# Side-chain substitutions in a minibinder for the CHD2 chromodomain

The target was a chromodomain of human chromodomain-helicase-DNA-binding protein 2 (CHD2).

Target sequence: ETIEKVLDSRLGKKGATGASTTVYAIEANGDPSGDFDTEKDEGEIQYLIKWKGWSYIHSTWESEESLQQQKVKGLKKLENFKKKEDEIKQWLG

Starting minibinder, the first reference: PSIELLMEIARIARENLAELRDILRNSGLDSKALARGQAAKFAAEIKPVIDASLADDPAKAKDLFDEHVVRFIVKAQRVQADVAKEKARLN

Modelled complex:
Amino acid sequence: ETIEKVLDSRLGKKGATGASTTVYAIEANGDPSGDFDTEKDEGEIQYLIKWKGWSYIHSTWESEESLQQQKVKGLKKLENFKKKEDEIKQWLG
Amino acid sequence: PSIELLMEIARIARENLAELRDILRNSGLDSKALARGQAAKFAAEIKPVIDASLADDPAKAKDLFDEHVVRFIVKAQRVQADVAKEKARLN
């Protein structure tokens, strides 16, 4: 699979990634990261991935670790997104 | 732009986007409680889609529309999760 675009980021419950995180899956079953408790659960930074060849509605939340383990193409787009976030964050203080 | 204008735009794309309409309904966007503020934000975010459509690039307009709808719904889902979490904390 190939990353087409990174749409957003979040601090999510570790493992709340993949097919269970599409918009339809969340509407049907609830957000797997919805009960995330920073005191009880391990967290991770997750990115909303638009997949090449798939419509936006099939976008999934993924961690950088998960994306590297799957050996997806287009990880440069994730690195560019992270750079933009860091620059904006530093400007806002 | 009003909620009625946004729904008209969605209607024009509807034959290929029935699932987007279902997501909008299931996420509470057609709820009266979704507030004028959310509709105004959506209208402002969709202006690039309208501009692309007027520039005679319907494929780009559809792509931008789909992106902005999904981003809007994801934000709404996050707000719903945050509200549910806060209510649980208060109990």

Every structure and binding effect described here was predicted by computation rather than measured.

## Helix 3 at the target's Tyr56 and Ile57

The first variant changed binder Ala59 to Asp and Val70 to Ala, both in helix 3. Ala59 had no lasting contact with the target, while Val70 rested against the target's Tyr56 and Ile57. The pair was predicted to leave binding about unchanged, and the reference stayed. Ala70 kept only Tyr56, and Asp59 made no steady contact. The binder shifted, however, bringing its Lys32 and Arg36 to the target's Glu27, which may have offset the lost packing.

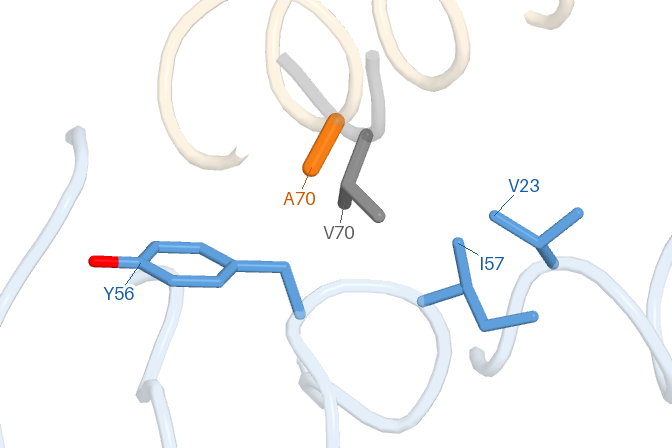
Val70 to Ala near target Val23, Tyr56 and Ile57, with the old side chain gray, the new one orange and target residues blue. Only one of the repeated predictions is pictured each time, with dashes for its possible hydrogen bonds; the description keeps to bonds found in a majority of the models.

Next, Val70 to Ala was made alone, shortening the same side chain. Predicted affinity fell, and the binder could not be placed reliably on the target. This design apparently tolerated the smaller residue only alongside Asp59, though no direct contact explained why.

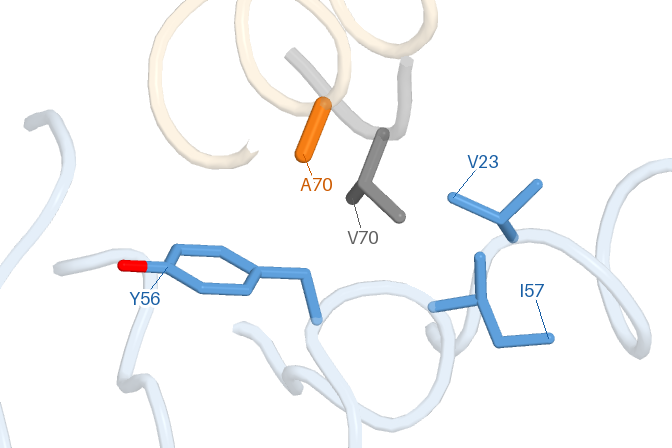
Val70 to Ala beside target Val23, Tyr56 and Ile57.

## Helix 1

Binder Glu19 to Arg reversed the charge of a residue with no steady target contact. It likely won on predicted binding by a wide margin and became the reference. Arg19 made no lasting contact either, although binder Lys32 gained a hydrogen bond to the backbone of target Glu27. The target is rich in acidic residues, so a more favorable overall charge was one possible cause.

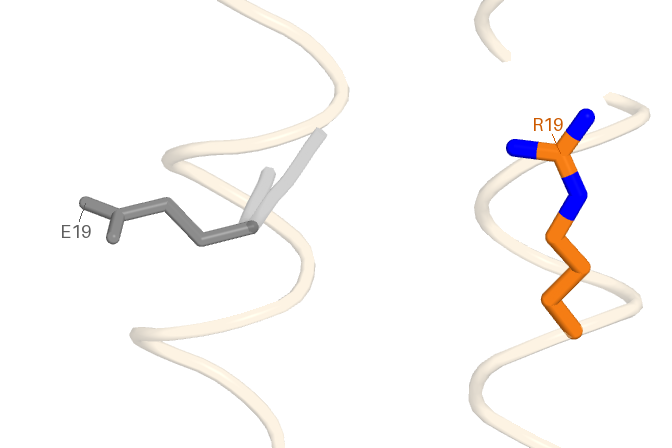
Glu19 to Arg, with the old binder overlaid on the new pose.

## Helix 3 at the target's Ile26, Glu27 and Trp61

Binder Gln77 to His came with Arg78 to Tyr. Gln77 had leaned on target Ile26 and hydrogen-bonded to Glu27, while Arg78 only grazed target Arg10. The pair seemed to leave modelled affinity far lower, with no dependable bound arrangement. Histidine may have lacked the reach of glutamine's amide, but the two effects could not be separated.

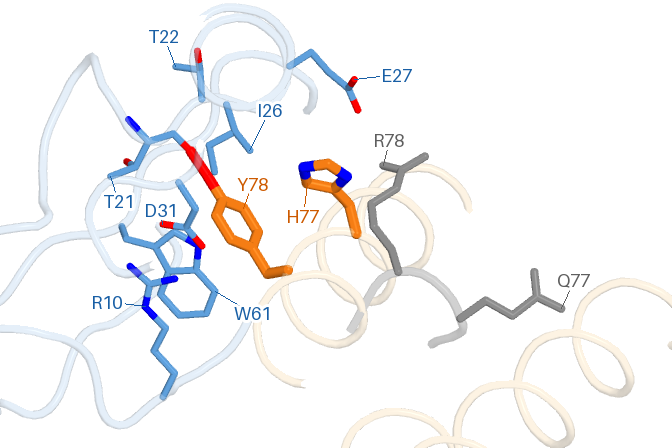
Gln77 to His and Arg78 to Tyr, overlaid near target Arg10, Ile26, Glu27 and Trp61.

Another variant changed binder Val74 to Tyr and Gln77 to Ala. Val74 had sat against target Trp61, and Gln77 against Ile26 and Glu27. The prediction placed this variant far below the reference, and its position on the target was uncertain. Crowding by tyrosine and loss of the glutamine's hydrogen bond were both plausible causes.

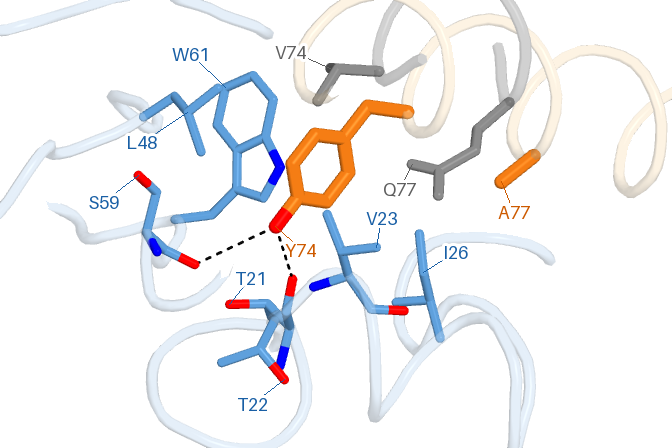
Val74 to Tyr and Gln77 to Ala near target Val23, Ile26, Leu48 and Trp61.

Val74 to Tyr, facing target Trp61, was then paired with Lys85 to Tyr, at a binder residue that brushed target Gly34 and Phe36. Together they sharply decreased expected affinity, and no convincing complex emerged. Both Tyr74 variants fared badly, suggesting too little room for a ring, although neither tested it alone.

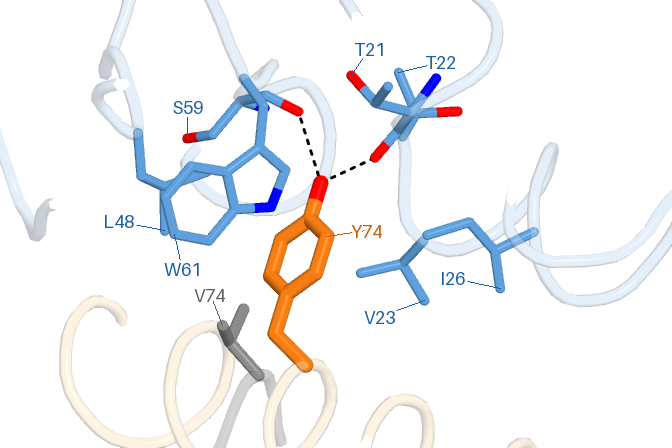
Val74 to Tyr near target Val23, Ile26, Leu48 and Trp61.

## The start of helix 1

Binder Ile3 to Tyr and Met7 to Ile altered two residues without steady target contacts. They were predicted to make a much poorer binder. Neither new residue engaged the target. Elsewhere the binder gained packing against target Arg10, Val23 and Glu27, but its Lys32 lost the backbone hydrogen bond and its Asp63 lost a salt bridge to target Lys5. Altered packing among the binder's own helices might have been responsible.

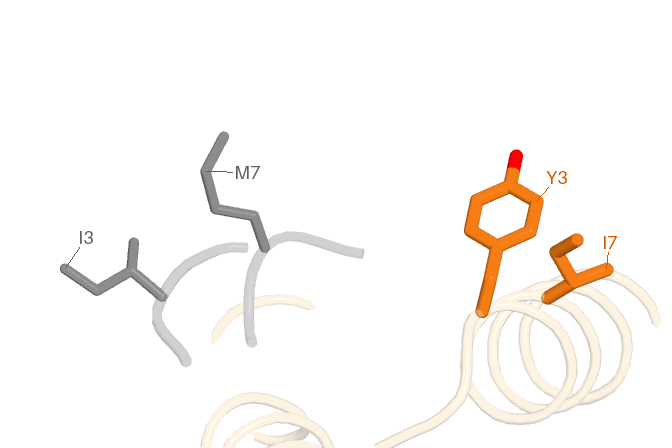
Ile3 to Tyr and Met7 to Ile, with the old binder overlaid on the new pose.

## Along the face of helix 3

Binder Glu67 to Val was combined with Ile73 to Glu. Glu67 had formed a salt bridge with target Lys5 and lain against Leu7 and Tyr56, while Ile73 lightly touched target Val23 and Glu27. With these substitutions, computed affinity fell steeply, and no reliable pose remained. Valine could not keep the salt bridge, and Glu73 may have repelled the target's Glu27.

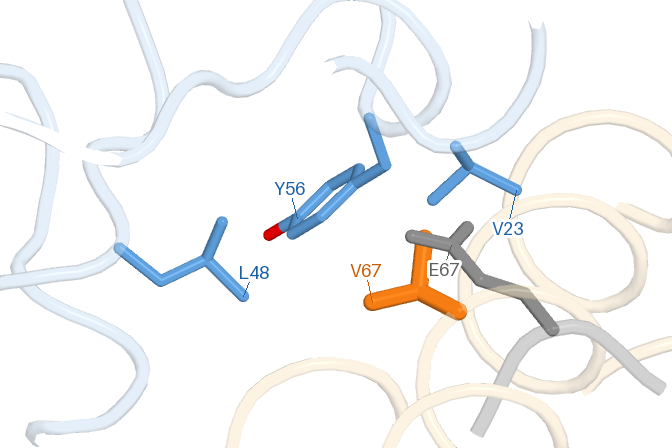
Glu67 to Val, overlaid with target Val23, Leu48 and Tyr56 in view.

Binder Gln77 to Ala, on its own, removed the side chain that met target Ile26 and Glu27. It likely lost heavily on predicted binding, leaving the binder's placement unresolved. This reference seemed to depend on the glutamine's packing, its hydrogen bond or both.

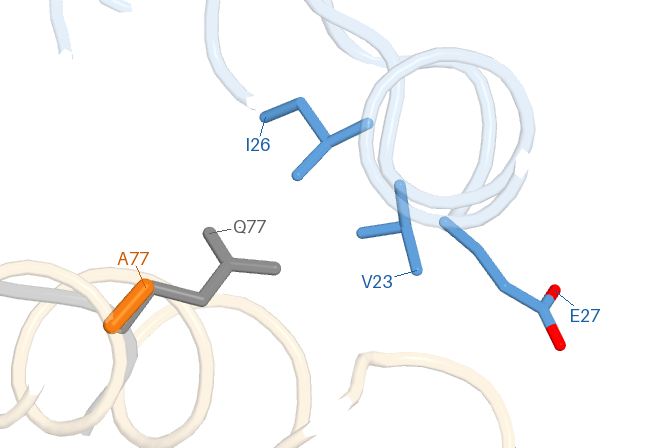
Gln77 to Ala beside target Val23, Ile26 and Glu27.

Binder Glu67 to Val and Gln77 to Phe replaced the polar partners of target Lys5 and Glu27. Modelled affinity appeared far lower, and the complex was poorly defined. Added hydrophobic surface apparently could not stand in for the two polar links.

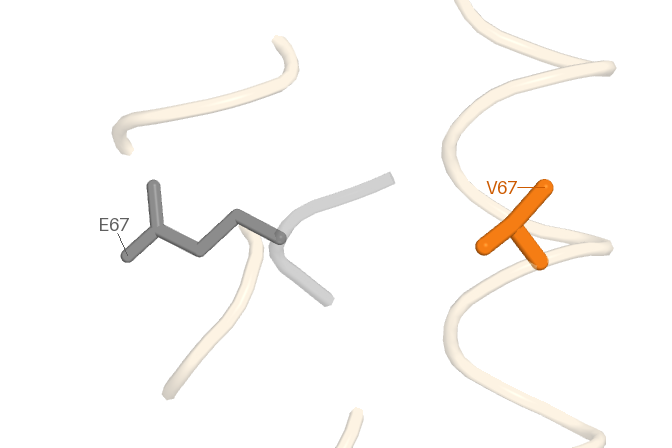
Glu67 to Val, with the old binder overlaid on the new pose.

Binder Met7 to Glu, away from the interface, accompanied Val70 to Ala, facing target Tyr56 and Ile57. The calculation put this variant far below the reference, without a trustworthy pose. Reduced packing at position 70 could have contributed, as could a new charge disturbing the binder's fold.

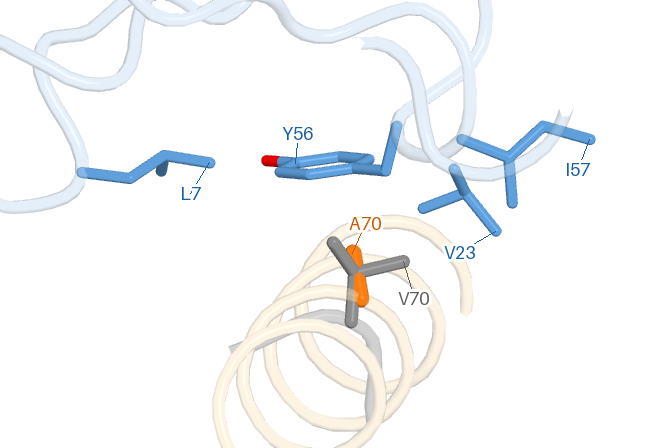
Val70 to Ala near target Leu7, Val23, Tyr56 and Ile57.

Binder Asp63 to Tyr replaced a residue that touched and hydrogen-bonded to target Tyr56 and formed a salt bridge with Lys5, while lying near the like-charged Glu4. The substitution greatly decreased predicted affinity, and no clear binding mode was found. The small acid's polar bonds probably outweighed any repulsion, and tyrosine may also have been too bulky.

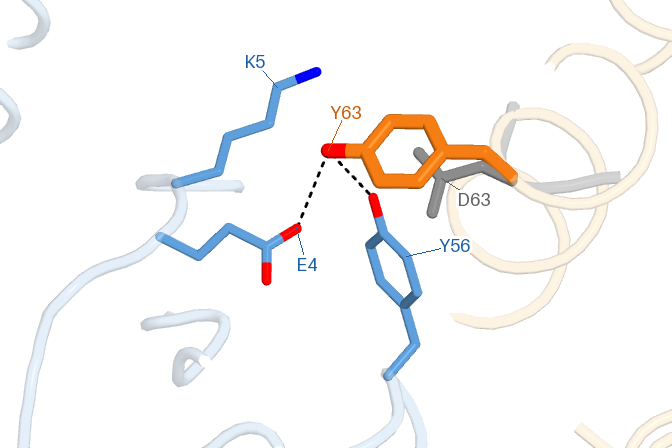
Asp63 to Tyr beside target Glu4, Lys5 and Tyr56.

## Around the target's Leu7, Val23 and Tyr56

Binder Leu29 to Asp came with Arg71 to Lys. Leu29 lay in a loop without steady target contact, and Arg71, in helix 3, only skimmed target Leu7. The pair was predicted to make a better binder and joined Arg19 in the reference. Lys71 now settled against Leu7, binder Gln77 gained packing against target Val23, and Asp29 made no lasting contact. Lysine's slimmer chain may have fitted better, or aspartate may have suited the loop.

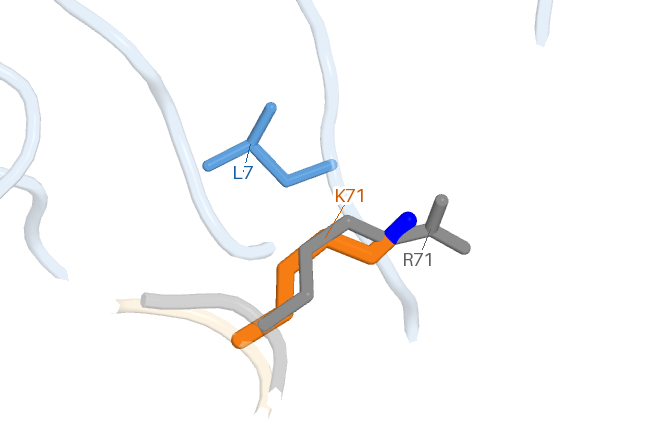
Arg71 to Lys beside target Leu7.

On this reference, Val70 to Ala was paired with Arg78 to Gln. Val70 still met target Tyr56 and Ile57, while Arg78 had glancing contact with target Asp31, Ser33 and Gly34. With both changes, predicted affinity held roughly steady, so the reference stayed. Ala70 retained both partners, and Gln78 just reached target Arg10 and Trp61. Binder Val74 and Ala81 gained packing against target Leu48 and Gly34, respectively, perhaps balancing a lost hydrogen bond from binder Lys85 to the Gly34 backbone.

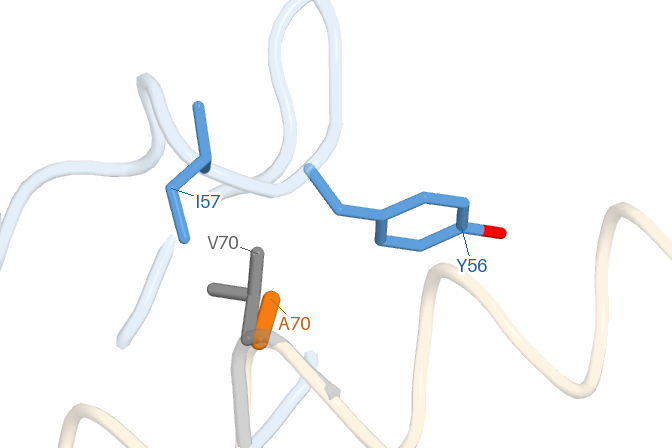
Val70 to Ala beside target Tyr56 and Ile57.

Val70 to Ala, at the same patch, was also combined with Gln77 to Ala. In this reference, Gln77 lay against target Val23 and Ile26 and hydrogen-bonded to the Val23 backbone. The pair likely won on predicted binding and was carried forward. Ala70 now contacted target Val23 and Tyr56, while Ala77 only grazed Ile26. Binder Ile73 gained target Glu27, binder Val74 gained Val23, and binder Lys32 moved its backbone hydrogen bond from target Glu27 to Ala28. Each substitution had hurt alone in an earlier reference. Shrinking both may have let the helix reseat around Val23, possibly helped by Asp29 and Lys71 in the binder.

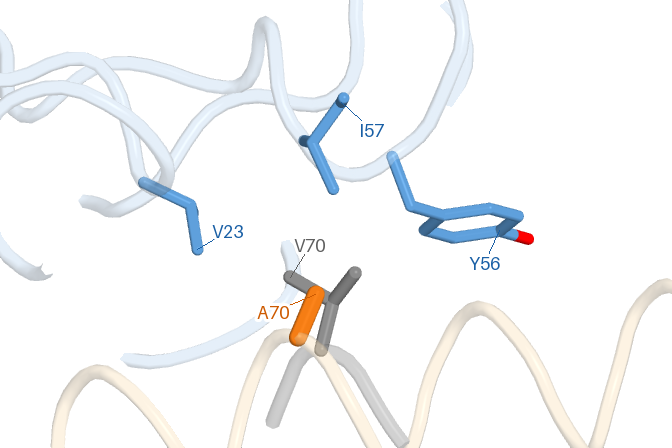
Val70 to Ala with target Val23, Tyr56 and Ile57.

Binder Glu67 to Leu and Ile73 to Tyr followed. Glu67 still engaged target Lys5, Leu7 and Tyr56, and Ile73 rested on target Val23 and Glu27. Expected affinity seemed far lower, and the binder had no well-defined placement. Loss of the salt bridge was a plausible cause, as was crowding by the new ring.

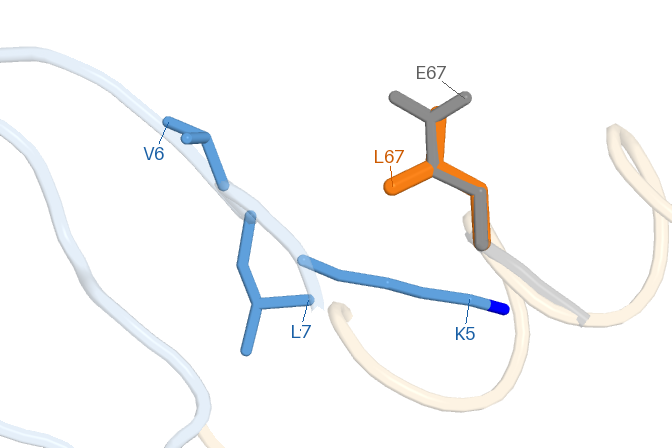
Glu67 to Leu, overlaid near target Lys5, Val6 and Leu7.

## The whole interface

The best design carried Glu19 to Arg, Leu29 to Asp, Val70 to Ala, Arg71 to Lys and Gln77 to Ala. It was predicted to bind far better than the start, with a confidently modelled interface.

Final sequence: PSIELLMEIARIARENLARLRDILRNSGDDSKALARGQAAKFAAEIKPVIDASLADDPAKAKDLFDEHVAKFIVKAARVQADVAKEKARLN

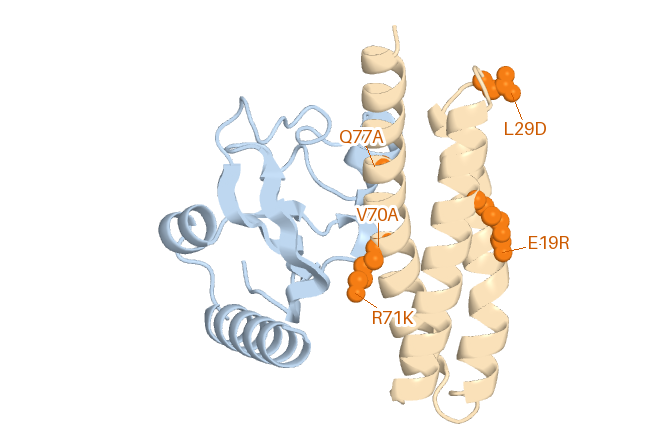
The final complex, with the target pale blue, the binder pale orange and side chains that differ from the start as orange spheres.

The predictions favored an interface carried by helix 3. At one end, the acidic binder residues Asp63, Asp66 and Glu67 gathered around target Tyr56, with Glu67 pairing with target Lys5. In the middle, the aliphatic Ala70, Ile73 and Val74 covered target Val23, with Val74 also meeting Trp61, and binder Ala81 lay farther along against target Gly34. Basic residues lined the edges: binder Arg36 paired with target Glu27, while Lys32, Lys71, Arg78 and Lys85 hydrogen-bonded to the target's backbone. Outside the interface, arginine was strongly preferred to glutamate at binder position 19.

The predictions disfavored tyrosine at binder position 63. They also went against hydrophobic replacements for Glu67, an acid at 73, aromatic rings at 73, 74, 77, 78 or 85, and changes at 3 and 7, although these were seen only in paired substitutions. Alanines at 70 and 77 were favored together, in a binder already carrying Asp29 and Lys71, so they are best treated as a pair that depends on its setting.